# Nanobody swaps against primosomal replication protein N

Target, primosomal replication protein N from Betaproteobacteria bacterium: MAGLAARLNQVRLSVTLSEKKAKRFTPGGLPVLELTVSYSGEVQEAGSGRQIQMTAKAKAVGQIAERIDEIPLGAELCALGFLAAARLNSKQLIFHITDFELE

Starting nanobody: EVQLLESGGGEVQPGGSLRLSCAASGFTLSDYTMSWYRQAPGKQREWVSYISAGGNTYYAESVKGRFTISRDNAKNTLYLQMSSLRAEDTAVYYCAKDKYRYPDYPFVEDIDVWGQGTLVTVKP

A model of the two together, with the target as the first chain:
């Protein structure tokens, strides 16, 4: 039972890379890239199609930050990652991108 | 008024131990990422350790396994326990407060308050 599944926190989302802030480094040298991504598409909810347009704050840390730093604004990505609070006890969520493929 | 006041510095022999304290006033220390930096004579200030608001701890490679950062929230005080001290640890040690709370990652350019520093001298 233990070890068969972790508590899930997984997000997979087709996004356009809308903004990139300048890459910064923690004191220990870990790269961090703060991003804005956008989504536009149709989803099914309660049996009906619904058009969604939205933006979200995102972040990339480590090697994935280096990879995304090379991607031009306007690129379309299939992004994988997780959601976390912007800070302790905040209701604002950040999409942490841990992997992606260009679309 | 936000202030940080370091203490606990002094002279020690190689292999010795010291505990530095940083008393914080004017803010709740546990709401912020708190850091230790040091500056040896003739060198630039370098990062030693930080503790995030969530309690995660991080260390520069040169001090891992020898130094421990901690805090006492009831006393609003940050600590650096130093052991196995070496001559290259001789420096003025500063505590620092990040402007923002980050759940994960701080940046040096976001430090808004520095303490006055406390001198640690490890005799050759």
């Amino acid at each position: 039972m233990a070890g068969l599944a972790a508590r899930l926190n997984q997000v997979r989302l087709s996004v356009t890379l809308s903004e990139k802030k300048a890459k910064r480094f923690t004191p220990g040298g870990l790269p961090v890239l703060e991003l804005t991504v956008s989504y536009s598409g149709e989803v099914q909810e309660a049996g009906s199609g619904r058009q969604i347009q939205m933006t979200a704050k995102a972040k990339a840390v480590g090697q994935i930050a280096e990879r995304i730093d090379e991607i031009p604004l306007g690129a379309e990505l299939c992004a994988l990652g997780f959601l976390a609070a912007a800070r302790l006890n905040s209701k604002q969520l950040i999409f942490h991108i841990t992997d992606f493929e260009l679309e | 008024e936000v202030q940080l006041l370091e203490s606990g510095g002094g002279e020690v022999q190689p292999g010795g131990s010291l505990r530095l304290s940083c008393a914080a006033s004017g803010f709740t220390l546990s709401d912020y990422t708190m850091s230790w930096y040091r500056q040896a004579p003739g060198k630039q200030r370098e990062w030693v350790s930080y503790i995030s608001a969530g309690g995660n701890t991080y260390y520069a490679e040169s001090v891992k396994g020898r130094f421990t950062i901690s805090r006492d929230n009831a006393k609003n005080t940050l600590y650096l326990q130093m052991s196995s001290l070496r001559a290259e640890d001789t420096a003025v040690y500063y505590c620092a407060k990040d402007k923002y709370r980050y759940p994960d990652y701080p940046f040096v350019e976001d430090i808004d308050v520095w303490g006055q520093g406390t001198l640690v001298t490890v005799k050759p």

The site comprised target strand residues Arg24, Phe25, Thr26, Leu30, Val32, Glu34, Lys59, Val61 and His96, and loop residues Pro27, Gly28, Arg87 and Leu88. Initially, the binder's framework Trp47 and CDR2 Tyr50 met target Pro27. In CDR3, Tyr105 and Phe107 lay against the strands, while Glu109 and Asp110 formed salt bridges with target Arg24.

Numbering is sequential along each chain, following no antibody scheme. All structures and outcomes here were computed, and none was measured in an assay.

## Y105V and E109W

Modeling suggested that Y105V with E109W greatly loosened binding versus the starting baseline. Binder Tyr105 had covered target Thr26, Leu30, Val32 and Val61, and Glu109 had paired with target Arg24. The candidate could not be placed reliably, possibly through lost nonpolar surface, lost charge or both.

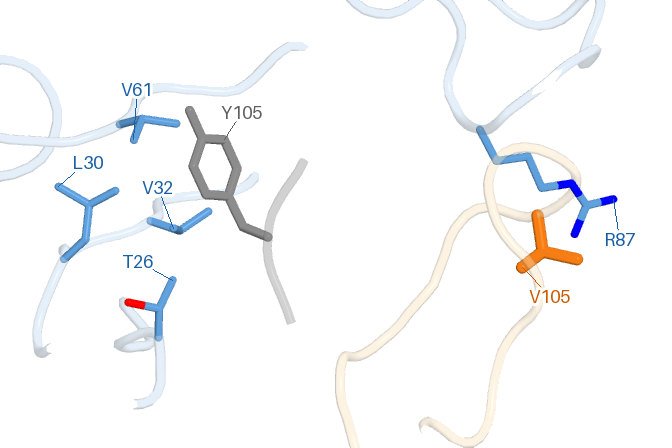
Y105V overlaid on the earlier pose, with the old side chain gray, the new orange, and target residues including Thr26, Leu30, Val32 and Val61 blue. Here and below, any dashes link polar atoms that lie close in one sampled model; some don't hold up in repeat predictions, and the text doesn't count them.

## Y102N and F107W

After Y102N and F107W, predicted affinity was far lower. Binder Tyr102 had no consistent partner, but Phe107 had nestled against target Arg24, Phe25, Thr26 and Val32. No dependable pose emerged, and tryptophan's bulk was a plausible but unisolated cause.

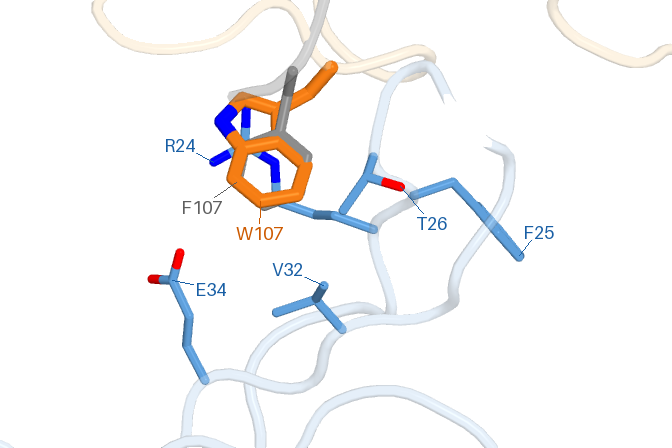
F107W beside target Arg24, Phe25, Thr26 and Val32.

## L29V and Y102G

The pair L29V and Y102G improved predicted binding and became the baseline. Binder position 29, in CDR1, stayed off the interface, while Gly102 grazed target Arg87 and Leu88. Glycine may have let CDR3 approach that loop, though neither swap was tested alone.

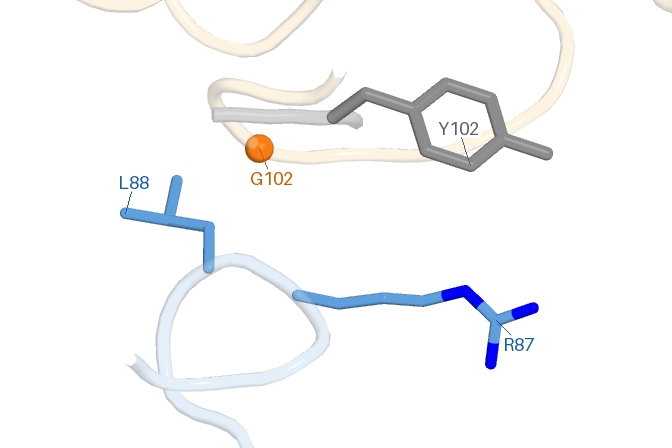
Y102G near target Arg87 and Leu88, with the old binder overlaid on the new pose.

## F107E

The model indicated that F107E alone loosened binding sharply. The binder's ring had rested on target Arg24, Phe25, Thr26 and Val32, and glutamate left no trustworthy pose. A carboxylate is costly to bury and probably could not replace that packing, even near arginine.

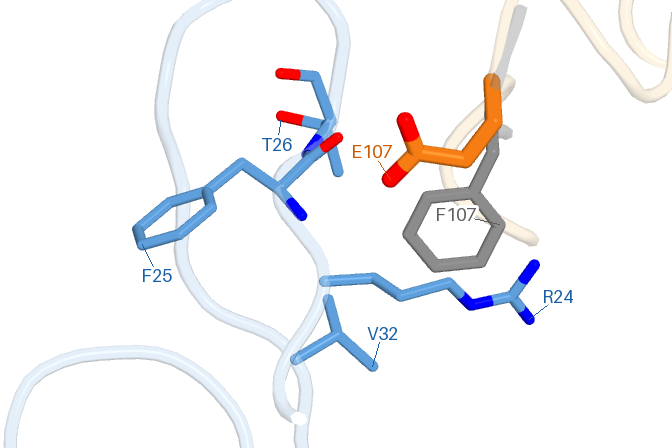
F107E overlaid on the earlier pose, by target Arg24, Phe25, Thr26 and Val32.

## Y100T and D110G

After Y100T and D110G, computed affinity was lower. The binder lost Tyr100's contact with target Arg87 and Asp110's salt bridge to target Arg24. Its Tyr105 also left target Val32, and a new contact between its Val108 and target Pro27 apparently did not compensate.

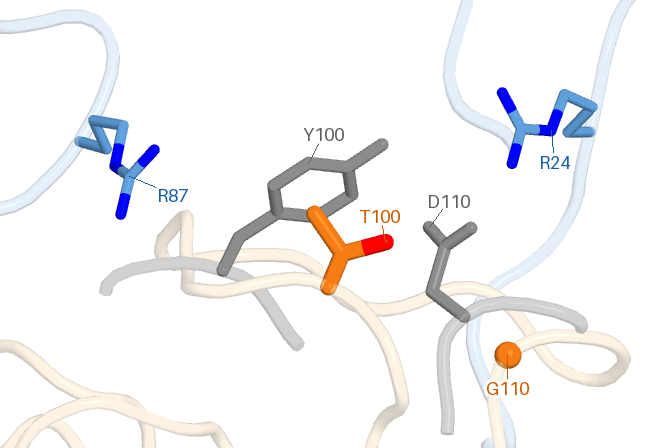
D110G and Y100T with target Arg24 and Arg87.

## Y50K and Y105G

Together, Y50K and Y105G greatly worsened predicted binding. Binder Tyr50 had only skimmed target Thr26 and Pro27, whereas Tyr105 had covered the target's Leu30, Val32 and Val61 patch. The candidate's placement was uncertain, perhaps because that patch lost its cover, though lysine could have contributed.

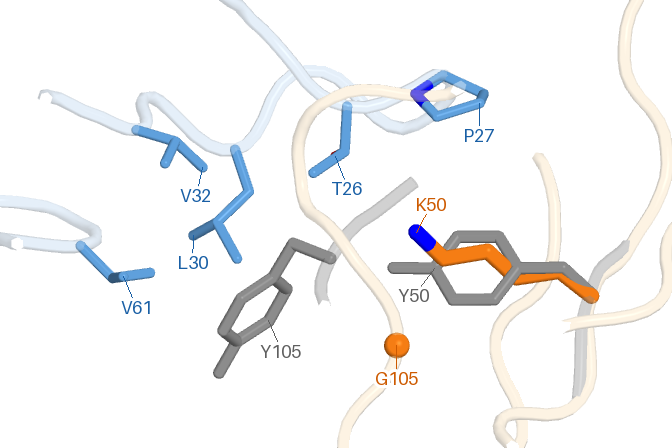
Y105G and Y50K overlaid on the earlier pose, by target Thr26, Pro27, Leu30, Val32 and Val61.

## F107M and E109K

Modeling suggested that F107M with E109K left binding far looser, with no reliable pose. Both original binder residues had engaged target Arg24. Methionine removed a flat ring and lysine reversed the charge facing arginine, so either could have been responsible.

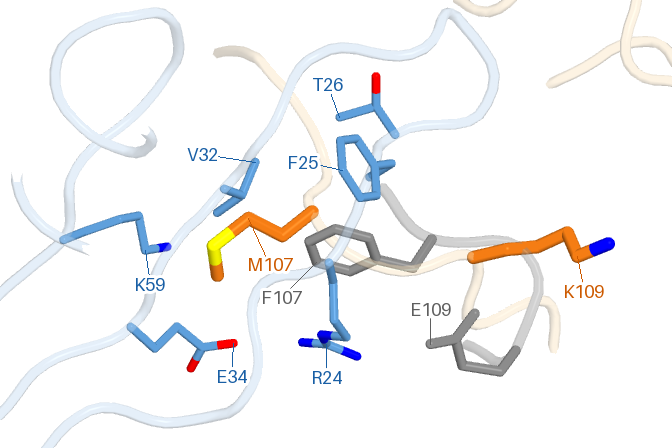
F107M and E109K overlaid on the earlier pose, near target Arg24, Phe25 and Val32.

## T33I and R101K

After T33I and R101K, predicted affinity was about the same, and the baseline stayed. Binder position 33 in CDR1 remained unengaged. Binder Arg101 had leaned on target Leu88, while lysine only brushed Arg87 and Leu88. Binder Pro106 gained target Pro27, possibly offsetting a lost salt bridge between binder Asp104 and target Lys59.

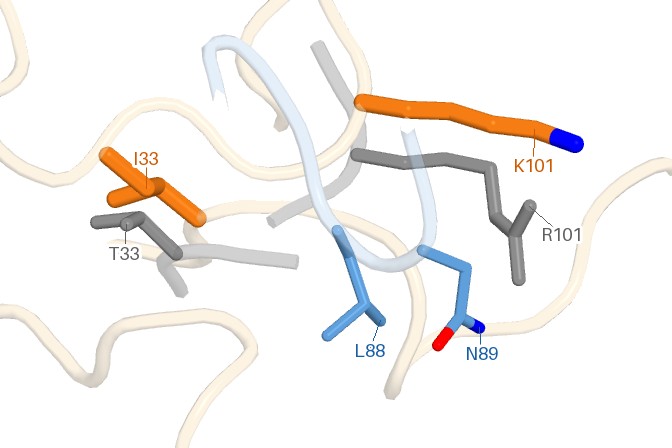
R101K and T33I with target Leu88 and Asn89.

## F107W

On its own, F107W severely worsened predicted binding. Phenylalanine's fit against target Arg24, Phe25, Thr26 and Val32 gave way to an uncertain pose. Aromatic character was evidently insufficient, suggesting that ring size and shape mattered.

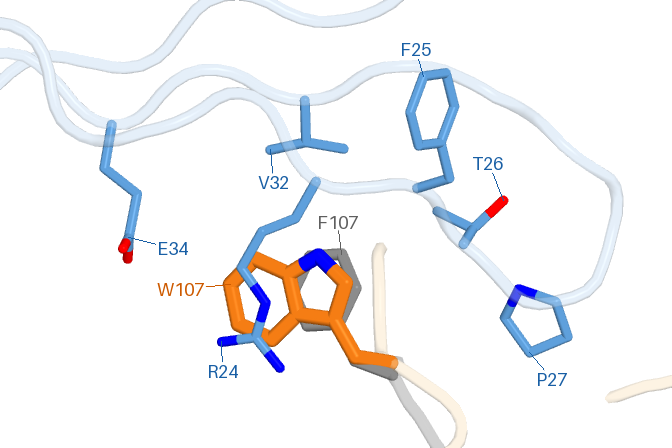
F107W among target Arg24, Phe25, Thr26, Pro27 and Val32.

## D31L and R101W

The modeled complex suggested that D31L with R101W loosened binding. Binder Asp31, in CDR1, and Arg101 had both rested against target Leu88. Their replacements touched it only lightly, with tryptophan also skimming target Arg87, and the bridge to target Lys59 disappeared. Added hydrophobicity brought no closer fit.

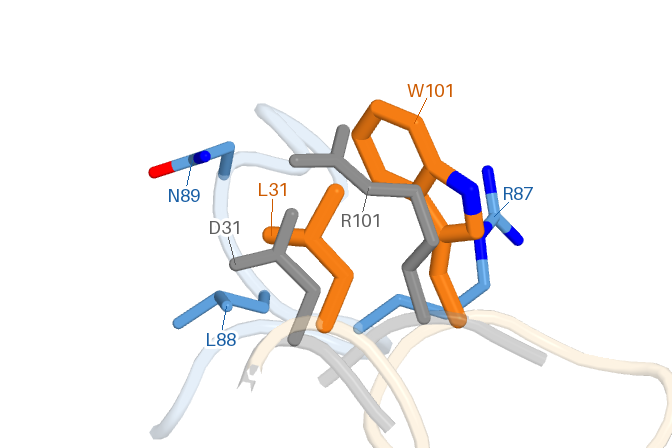
R101W and D31L with target Arg87, Leu88 and Asn89.

## D31L

After D31L alone, computed affinity was essentially unchanged, and the swap was dropped. Contact with target Leu88 again thinned, and the Lys59 bridge broke, while binder Val108 gained target Pro27. This implicated R101W, alone or in combination, in the previous decline.

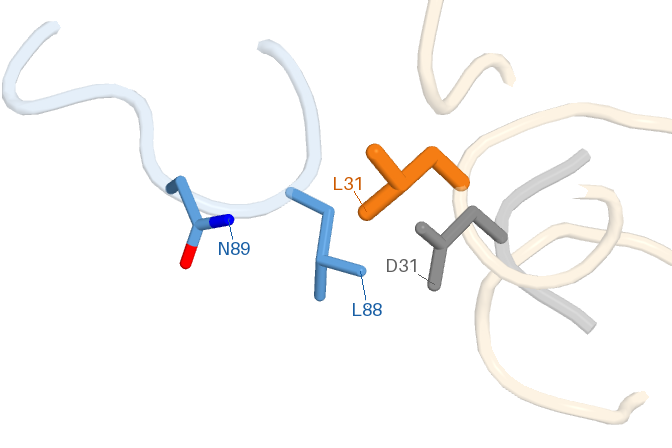
D31L beside target Leu88 and Asn89.

## R101P and P103T

The pair R101P and P103T improved predicted binding, and both entered the baseline. Binder Pro101 gave up arginine's contact with target Leu88 and grazed Arg87, while binder position 103 remained unengaged. Between them, Gly102 gained a backbone hydrogen bond to target Leu88. Relocating the proline may have reshaped CDR3 to allow it.

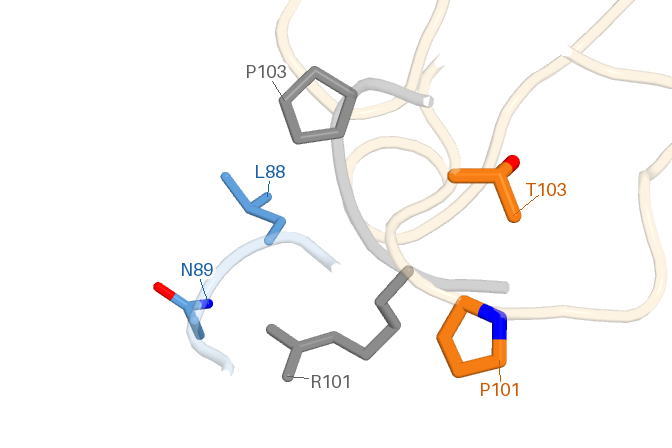
R101P and P103T with target Leu88 and Asn89.

## D104F and F107L

The model pointed to looser binding with D104F and F107L. Binder position 104 traded its bridge to target Lys59 for contact with Arg87 and Leu88. Binder Leu107 kept target Arg24 and Val32 but lost Phe25. A new backbone hydrogen bond from binder Val108 to Phe25 seemed insufficient compensation.

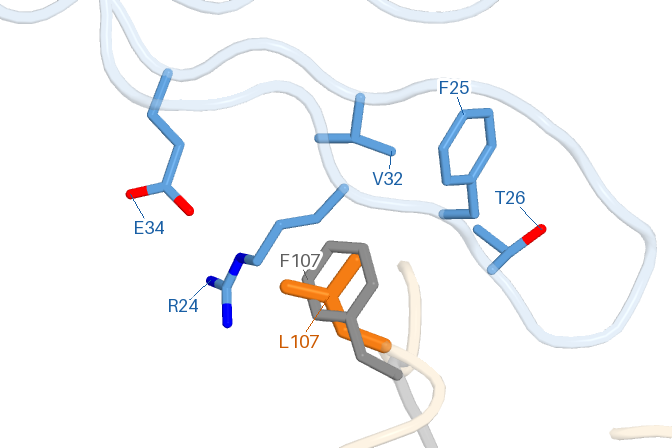
F107L near target Arg24, Phe25 and Val32.

## Y105T and F107L

After Y105T and F107L, predicted affinity was lower. Binder Thr105 only skimmed the strands, Leu107 missed target Phe25, and the bridge to target Lys59 vanished. Neighboring binder residues gained contacts with target Arg24, Phe25 and Pro27, but these apparently could not replace two rings.

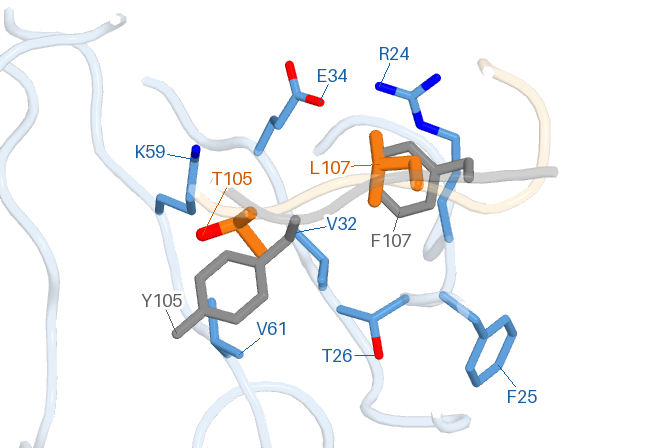
F107L and Y105T with target Arg24, Phe25, Thr26, Val32, Lys59 and Val61.

## D104W

The single swap D104W worsened predicted binding. Binder Asp104 had paired with target Lys59, whereas tryptophan lay against target Leu88. Earlier candidates had lost that bridge without clear cost, so added bulk may have mattered alongside lost charge.

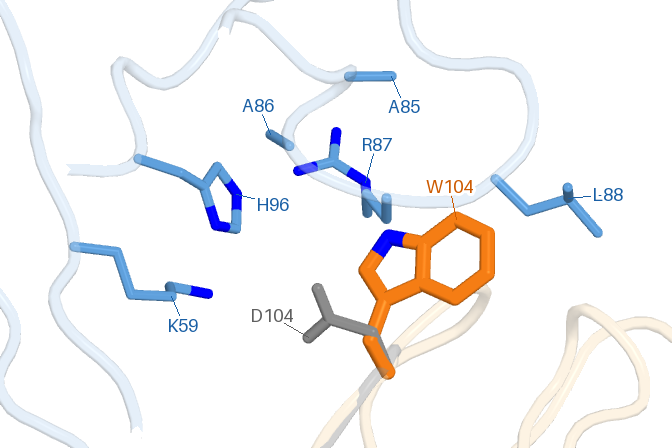
D104W with target Lys59, Arg87, Leu88 and His96.

## Y50L and F107M

The modeled complex suggested that Y50L with F107M greatly loosened binding. Binder Leu50 settled against target Pro27, which tyrosine had only brushed. Binder Met107 lost target Phe25, although Val108 bonded to its backbone, and the bridge to target Lys59 broke. These modest shifts did not explain so large a decline.

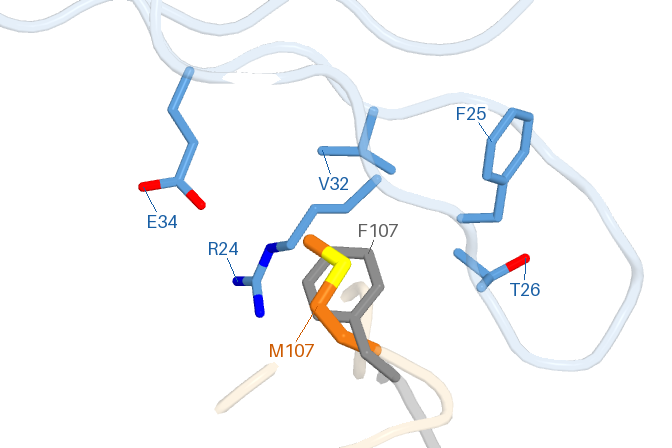
F107M beside target Arg24, Phe25 and Val32.

## G102Y and D104E

After G102Y and D104E, computed affinity was lower. Binder Tyr102 met target Arg87 and Leu88 but lacked glycine's backbone hydrogen bond. Binder Glu104 kept the charge yet lost target Lys59, suggesting that the bridge depended on side-chain length or loop shape.

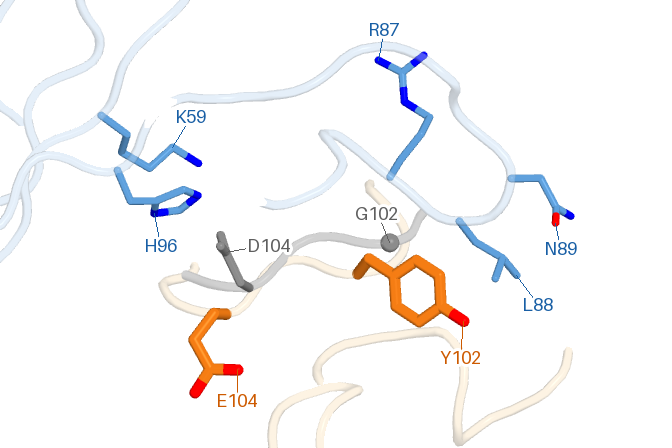
G102Y and D104E with target Lys59, Arg87 and Leu88.

## S52L

The CDR2 swap S52L improved predicted binding and was kept. Neither serine nor leucine consistently touched the target, so the effect was presumably indirect. Binder Asp31 regained target Leu88, binder Tyr100 regained target Arg87, and the backbone bond to Leu88 moved from binder Gly102 to Pro101. Binder Glu109 lost its bridge to target Arg24.

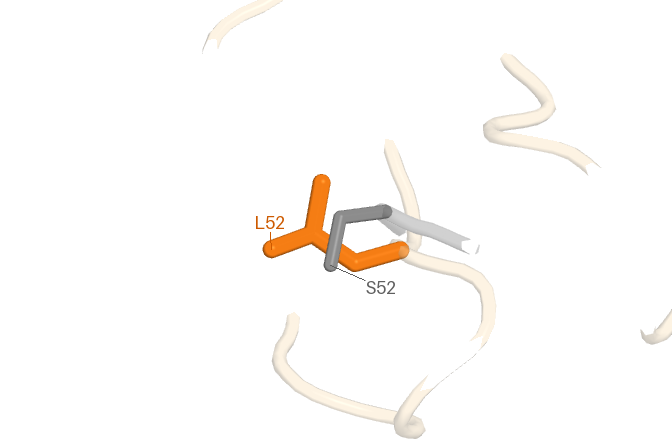
S52L, with no target residue near enough to be drawn.

## L29V, S52L, R101P, Y102G and P103T together

The best design carried these five swaps, with a confidently modeled interface and far better predicted binding than the start.

Final sequence: EVQLLESGGGEVQPGGSLRLSCAASGFTVSDYTMSWYRQAPGKQREWVSYILAGGNTYYAESVKGRFTISRDNAKNTLYLQMSSLRAEDTAVYYCAKDKYPGTDYPFVEDIDVWGQGTLVTVKP

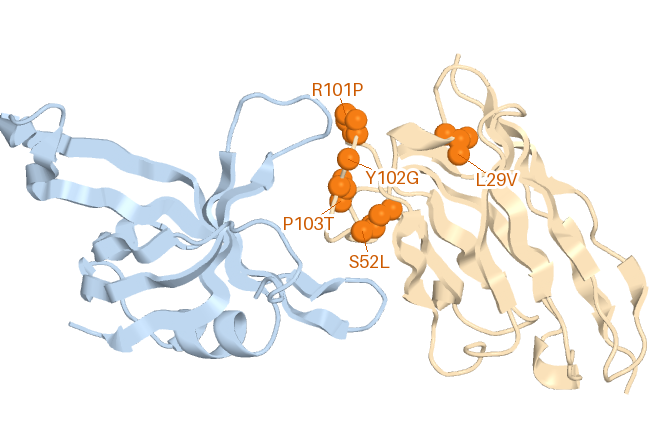
The whole final complex, target pale blue and binder pale orange, with changed side chains as orange spheres.

The predictions favored two binder rings on the target's strands: Phe107 against Arg24, Phe25 and Val32, and Tyr105 across Thr26, Leu30, Val32 and Val61. Every candidate replacing either fared worse, although only F107E and F107W were isolated. Nearby, binder Trp47 and Tyr50 covered target Pro27.

Around that core, the models favored short acidic side chains, with binder Asp104 facing target Lys59 and Asp110 facing target Arg24, while binder Glu109's bridge appeared dispensable. The target's Arg87 and Leu88 suited binder Tyr100 and a compact Pro101–Gly102 segment offering a backbone hydrogen bond, and leucine was preferred at binder position 52. The predictions argued against shrinking either ring, enlarging or charging position 107, and adding bulky aromatics at binder positions 101, 102 or 104.